# Designing a minibinder against a Treponema helix-turn-helix domain protein

The target is a helix-turn-helix domain protein from Treponema.

Target sequence: MCMQTLRQQFIQNLKFFRKQKGMRQLDLALEIGKSSNYINSIENGKYFPSPETIESIARSLGIEPVRLFVKCEESEKEKIAENVISIEETLRSEVLESIQKAFSKIKNA

Starting binder: SPSVERLFDNSREYFSEIRRRVAGNPEALAELDAIIEEFRARRAAHEAGEDADISYDELMAELDAMGNRALAILRRAEREAQ

All structures here are predictions, and every effect on binding is computed from them, not measured.

## Helix 3 and the target's Ser35 to Asn37

The first variant combines S3E in the binder's helix 1 with N68L in helix 3, and it is predicted to strengthen binding. Neither serine nor glutamate at position 3 holds a steady contact here. At position 68, asparagine only grazes the target's Ser35, while leucine rests against it. That closer fit is a plausible explanation, but the effects of the two substitutions cannot be separated. This variant becomes the current lead.

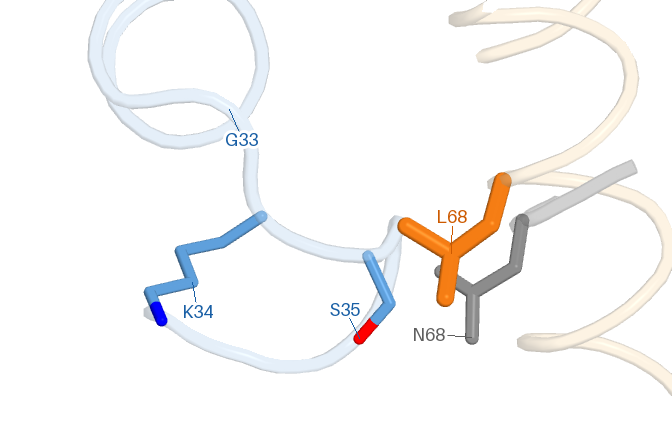
N68L beside the target's Gly33, Lys34 and Ser35, with the old side chain in gray, the new one in orange and target residues in blue. These views use one predicted model apiece and draw its polar contacts as dashes; the discussion ignores those that don't recur across predictions.

Pairing M60F with L68M, both in helix 3, is predicted to be neutral. Phe60 keeps methionine's contact with the target's Asn37 and also reaches Ser41, while Met68 sits against Ser35 as leucine does. The binder's Ser11 and Leu7 backbone gain hydrogen bonds to Asn37, but its Asp64 loses those to the target's Ser36 and Asn37. Gains and losses may cancel, and the current lead stays.

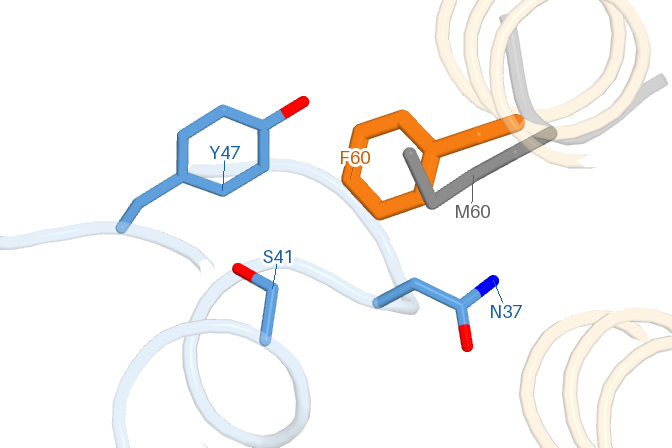
M60F with the target's Asn37, Ser41 and Tyr47.

G67Q, also in helix 3, is predicted to be beneficial. Glycine has no side chain and makes no lasting contact, whereas glutamine lies against the target's Ser35 and hydrogen-bonds to both the backbone and side chain of Ser36. Nearby, the binder's Asp64 gives up its bond to Ser36, and Leu68 shifts from the target's Ser35 to Lys34. The new bonds probably outweigh the loss, and replacing glycine may also steady the helix. Gln67 is carried forward.

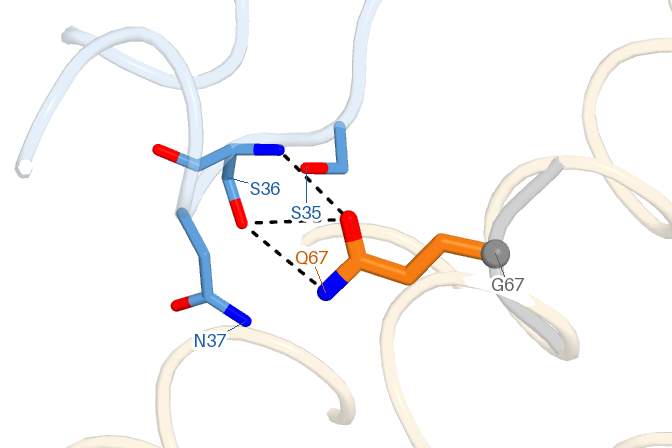
G67Q with the target's Ser35, Ser36 and Asn37.

## Helix 1 and the target's Arg24 to Leu30

In helix 1, I18M is predicted to weaken binding and is not kept. Both side chains touch the target's Leu30, so the contacts do not explain the difference. Branched isoleucine may simply fit there better than the longer, more flexible methionine.

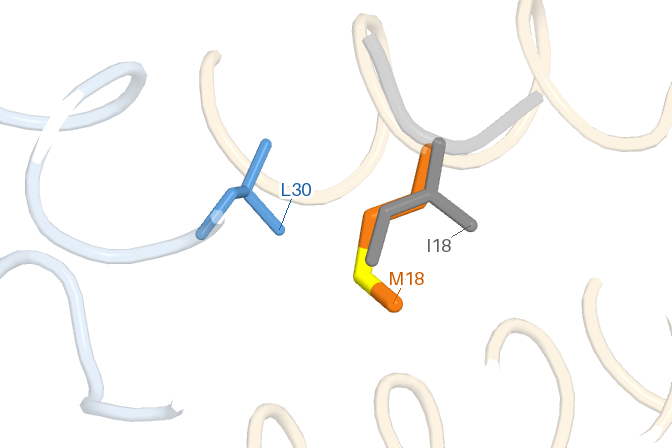
I18M next to the target's Leu30.

Next door, E17N is predicted to be strongly deleterious. The binder's Glu17 forms a salt bridge with the target's Arg24 and lies across Leu26 and Leu30, although it also sits near the negatively charged Asp27. Asparagine, shorter and uncharged, retains only the Leu30 contact. Losing the bridge and some packing appears to cost much more than any relief from repulsion, so Glu17 stays.

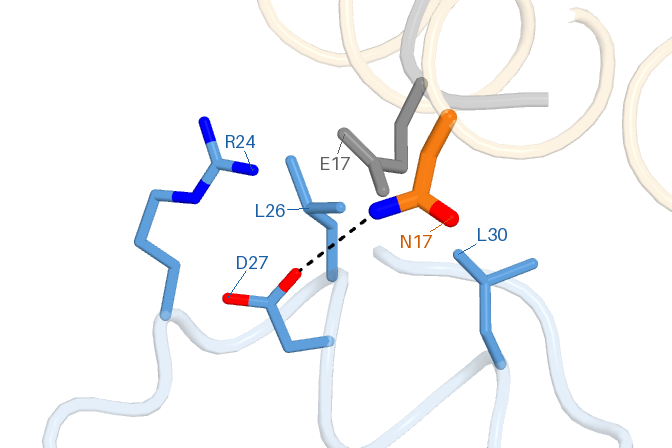
E17N with the target's Arg24, Leu26, Asp27 and Leu30.

## Where both helices meet the target's Asn37

M60F, now made alone, is predicted to strengthen binding. As before, the ring adds the target's Ser41 to the Asn37 contact that methionine makes. In the binder's helix 1, Ser11 and the Leu7 backbone gain hydrogen bonds to Asn37, and the Asn10 backbone bonds to the target's Ser36. The binder's Asp64 loses its hold on Asn37 and its packing against Ser35.

The larger, stiffer side chain may help seat helix 1. The earlier variant with Phe60 also carried Met68 and lacked Gln67, so the benefit seems to depend on context. Phe60 joins the current lead.

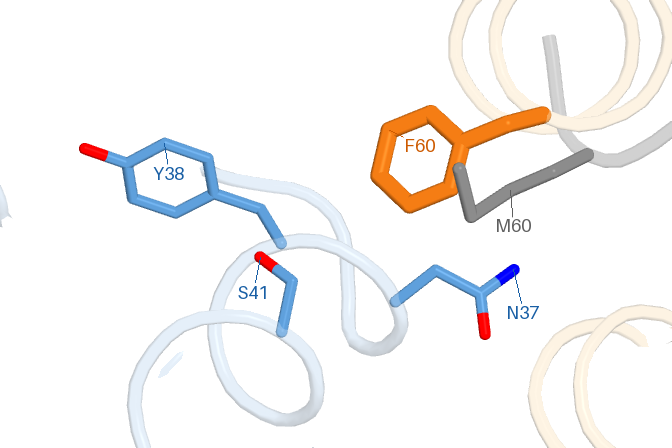
M60F with the target's Asn37, Tyr38 and Ser41.

## The middle of helix 1

With Y14N, predicted binding weakens sharply. The binder's Tyr14 spreads over the target's Leu30, Ser35 and Ser36 and hydrogen-bonds to the backbone of Lys34. Asparagine touches only Leu26 and Ser36, and the binder's Arg20 ends up near the target's similarly charged Arg24. A small amide probably cannot replace a broad ring with a polar tip. The current lead keeps Tyr14.

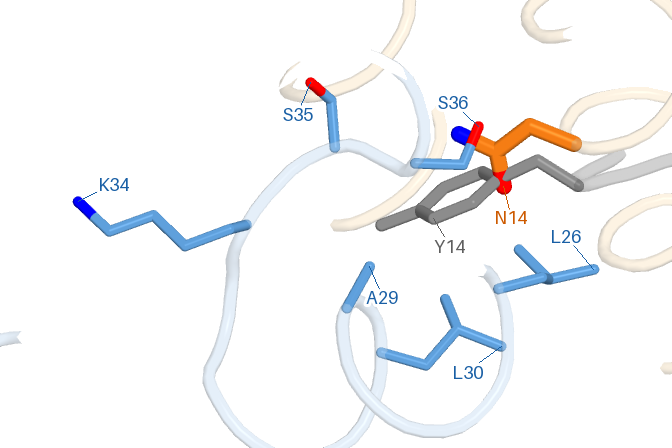
Y14N with the target's Leu26, Ala29, Leu30, Lys34, Ser35 and Ser36.

E17R reverses a charge and is predicted to weaken binding greatly. Arginine pairs with the target's Asp27 and still touches Leu30, but it loses Leu26 and puts a positive charge beside Arg24, glutamate's former partner. The binder shifts on the target: its Glu13 picks up Arg24, while Leu7 and the Asn10 backbone lose their contacts around the target's Ser36 and Asn37. The new salt bridges apparently do not make up for the disruption, and the variant is dropped.

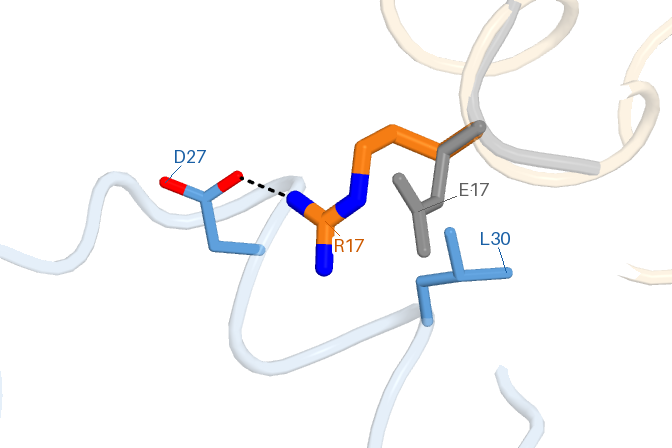
E17R near the target's Asp27 and Leu30, with the old binder overlaid on the new pose.

## Along the target from Asn37 to Tyr47

N10H in helix 1 is predicted to be deleterious. Histidine preserves the backbone hydrogen bond to the target's Ser36 and leans on Asn40, but asparagine's bond to Asn37 disappears. The binder's Leu7 and Ser11 lose their bonds to Asn37 too, suggesting that the compact amide supports a shared polar network. Asn10 is retained.

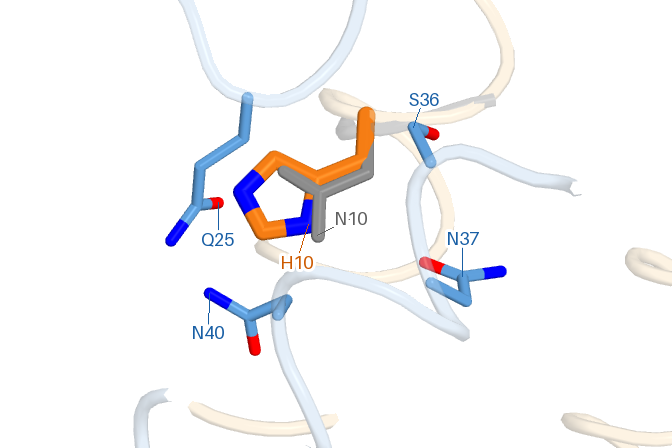
N10H with the target's Gln25, Ser36, Asn37 and Asn40.

In helix 3, Y56W leaves predicted binding about the same. Tyrosine only brushes the target's Lys46 in the current lead, whereas tryptophan settles against Lys46 and Tyr47. The binder's Phe60 also gains contact with the target's Tyr38 and Tyr47. The extra packing brings no evident advantage, for reasons the contacts do not reveal, and Tyr56 stays.

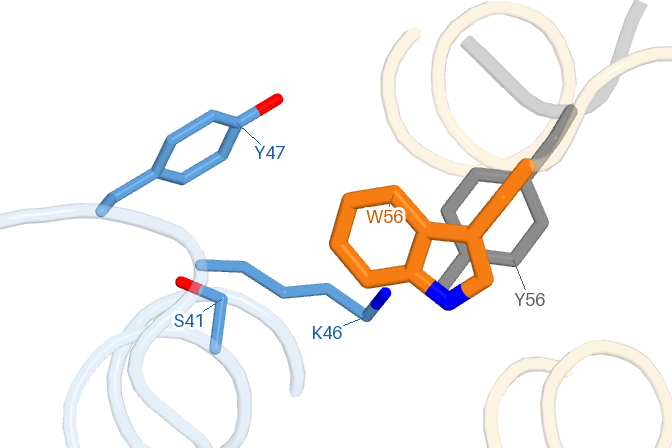
Y56W with the target's Ser41, Lys46 and Tyr47.

Together, L7Q in helix 1 and F60S in helix 3 are predicted to weaken binding. Leu7 and Phe60 both press against the target's Asn37, but their replacements hardly reach it, and the Ser41 contact is gone. Hydrogen bonds from binder positions 7, 10 and 11 vanish as well. Hydrophobic bulk may hold this polar network in place, though neither substitution can be blamed alone. Neither is kept.

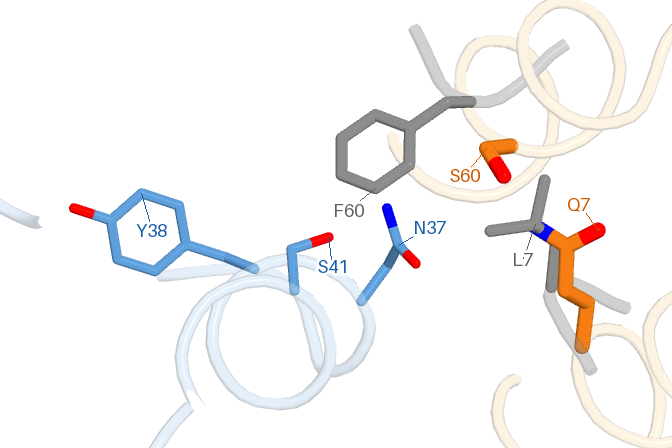
F60S and L7Q with the target's Asn37, Tyr38 and Ser41.

R6D, near the start of helix 1, is predicted to be neutral. Arginine skims the target's Asn37, Asn40 and Asn44, and aspartate skims only Asn37. The binder's Tyr56 and Phe60 gain some packing, without apparent benefit. Position 6 seems too peripheral for its charge to matter much, and the current lead is unchanged.

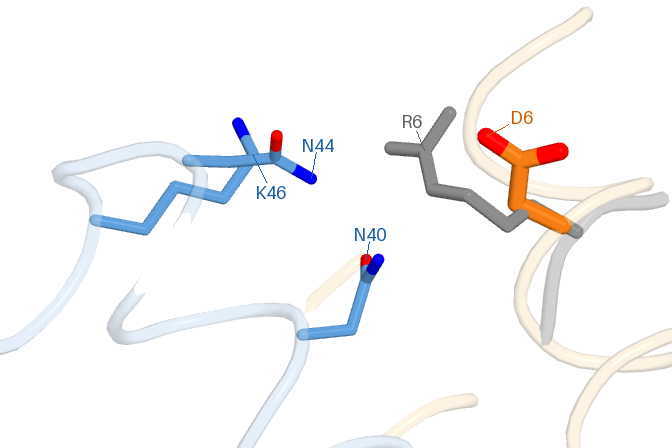
R6D with the target's Asn40, Asn44 and Lys46.

## Helix 3 beside the target's Lys34

L68M on its own makes no clear difference to predicted binding. Leucine touches the target's Lys34, and methionine touches both Lys34 and Ser35. Either hydrophobic side chain seems adequate here, so Leu68 remains.

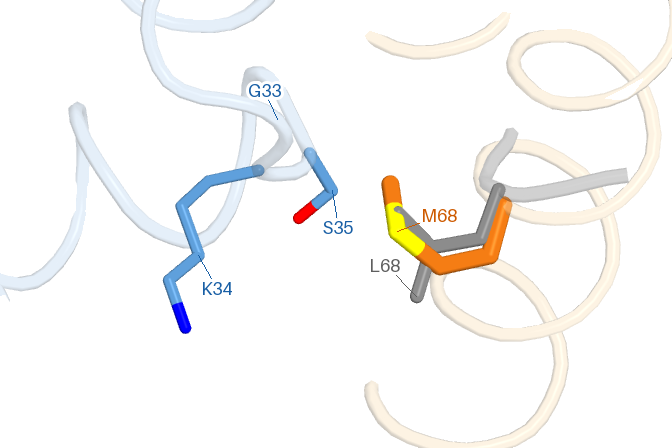
L68M with the target's Gly33, Lys34 and Ser35.

## Helix 1 across the target's Leu26 and Leu30

E17I is predicted to be strongly deleterious. Isoleucine preserves glutamate's contacts with the target's Leu26 and Leu30 but cannot form the salt bridge to Arg24. The binder's Glu13 takes over that pairing, yet Leu7, Asn10 and Ser11 lose hydrogen bonds farther along the helix. Asparagine, arginine and isoleucine all remove the bridge from position 17, making its loss the likeliest common cause. The variant is set aside.

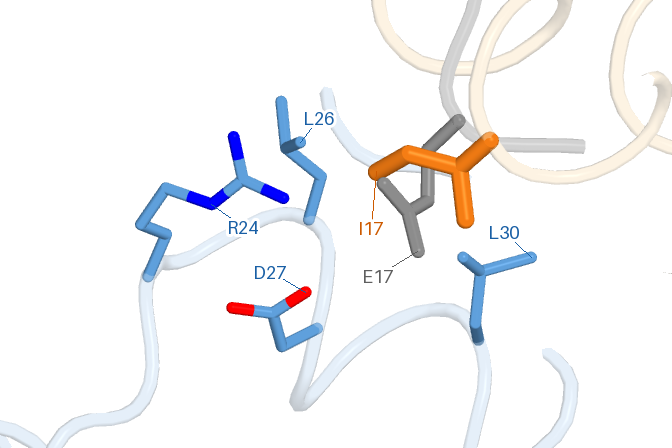
E17I with the target's Arg24, Leu26, Asp27 and Leu30.

For I18W, the prediction is a large loss of binding. Isoleucine nestles against the target's Leu30, but the tryptophan variant cannot be placed reliably on the target, leaving no new contacts to interpret. As with methionine, a poorer match in shape is possible. Ile18 stays.

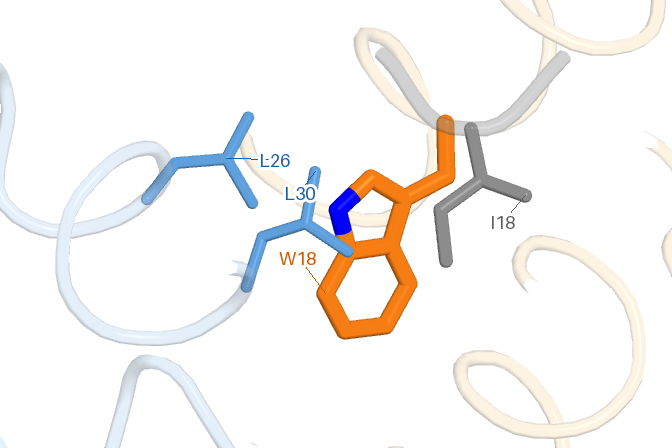
I18W with the target's Leu26 and Leu30.

E13D shortens an acidic side chain and is predicted to be neutral. Both versions make only glancing contact with the target's Leu26, so there is probably little to gain or lose. The substitution is not carried forward.

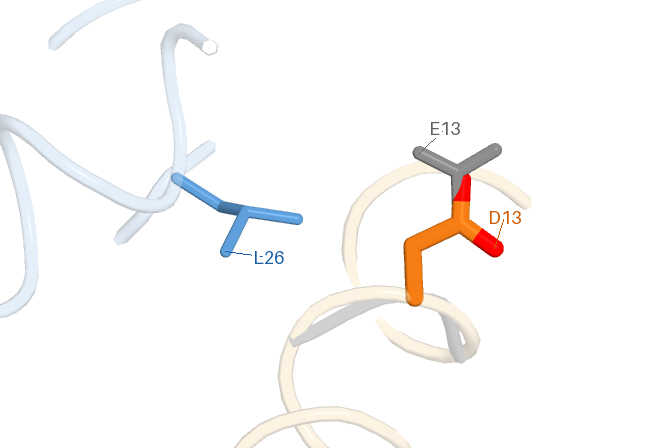
E13D beside the target's Leu26.

## The whole interface

The best design overall carries S3E, M60F, G67Q and N68L: SPEVERLFDNSREYFSEIRRRVAGNPEALAELDAIIEEFRARRAAHEAGEDADISYDELFAELDAMQLRALAILRRAEREAQ

It is predicted to bind far better than the starting design, and its interface is modelled with confidence. In this complex, the binder's Glu3 forms a salt bridge with the target's Lys46, and its Arg75 hydrogen-bonds to the backbone of Leu30. No variant isolates the value of either contact.

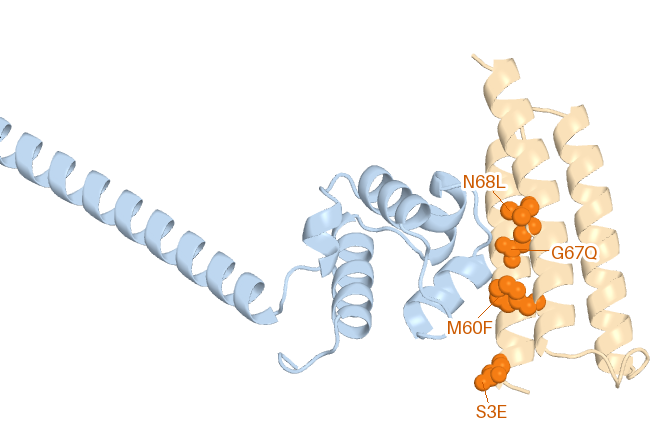
The final complex, with the target in pale blue, the binder in pale orange and side chains that differ from the start as orange spheres.

## What this target wants from a binder

On the binder's helix 1, the predictions favor a glutamate at position 17 that reaches the target's Arg24, a tyrosine at 14 that covers Leu30, Ser35 and Ser36 while bonding to the Lys34 backbone, and a compact, branched isoleucine at 18 against Leu30.

Around the target's Ser36 and Asn37, they favor hydrogen-bonding side chains, supplied by the binder's Asn10, Ser11 and Gln67, alongside hydrophobic support from Leu7 and an aromatic ring at 60. Position 68 accepts leucine or methionine, and the substitutions tried at 6, 13 and 56 matter little.

The predictions argue against removing or reversing the charge at 17, trading the ring at 14 for a small amide, putting longer or bulkier residues at 18, placing histidine at 10, or making 7 and 60 polar together. Extra contact alone does not reliably improve predicted binding. The favored designs preserve the helix 1 anchors while improving the fit along the target's Ser35 to Asn37.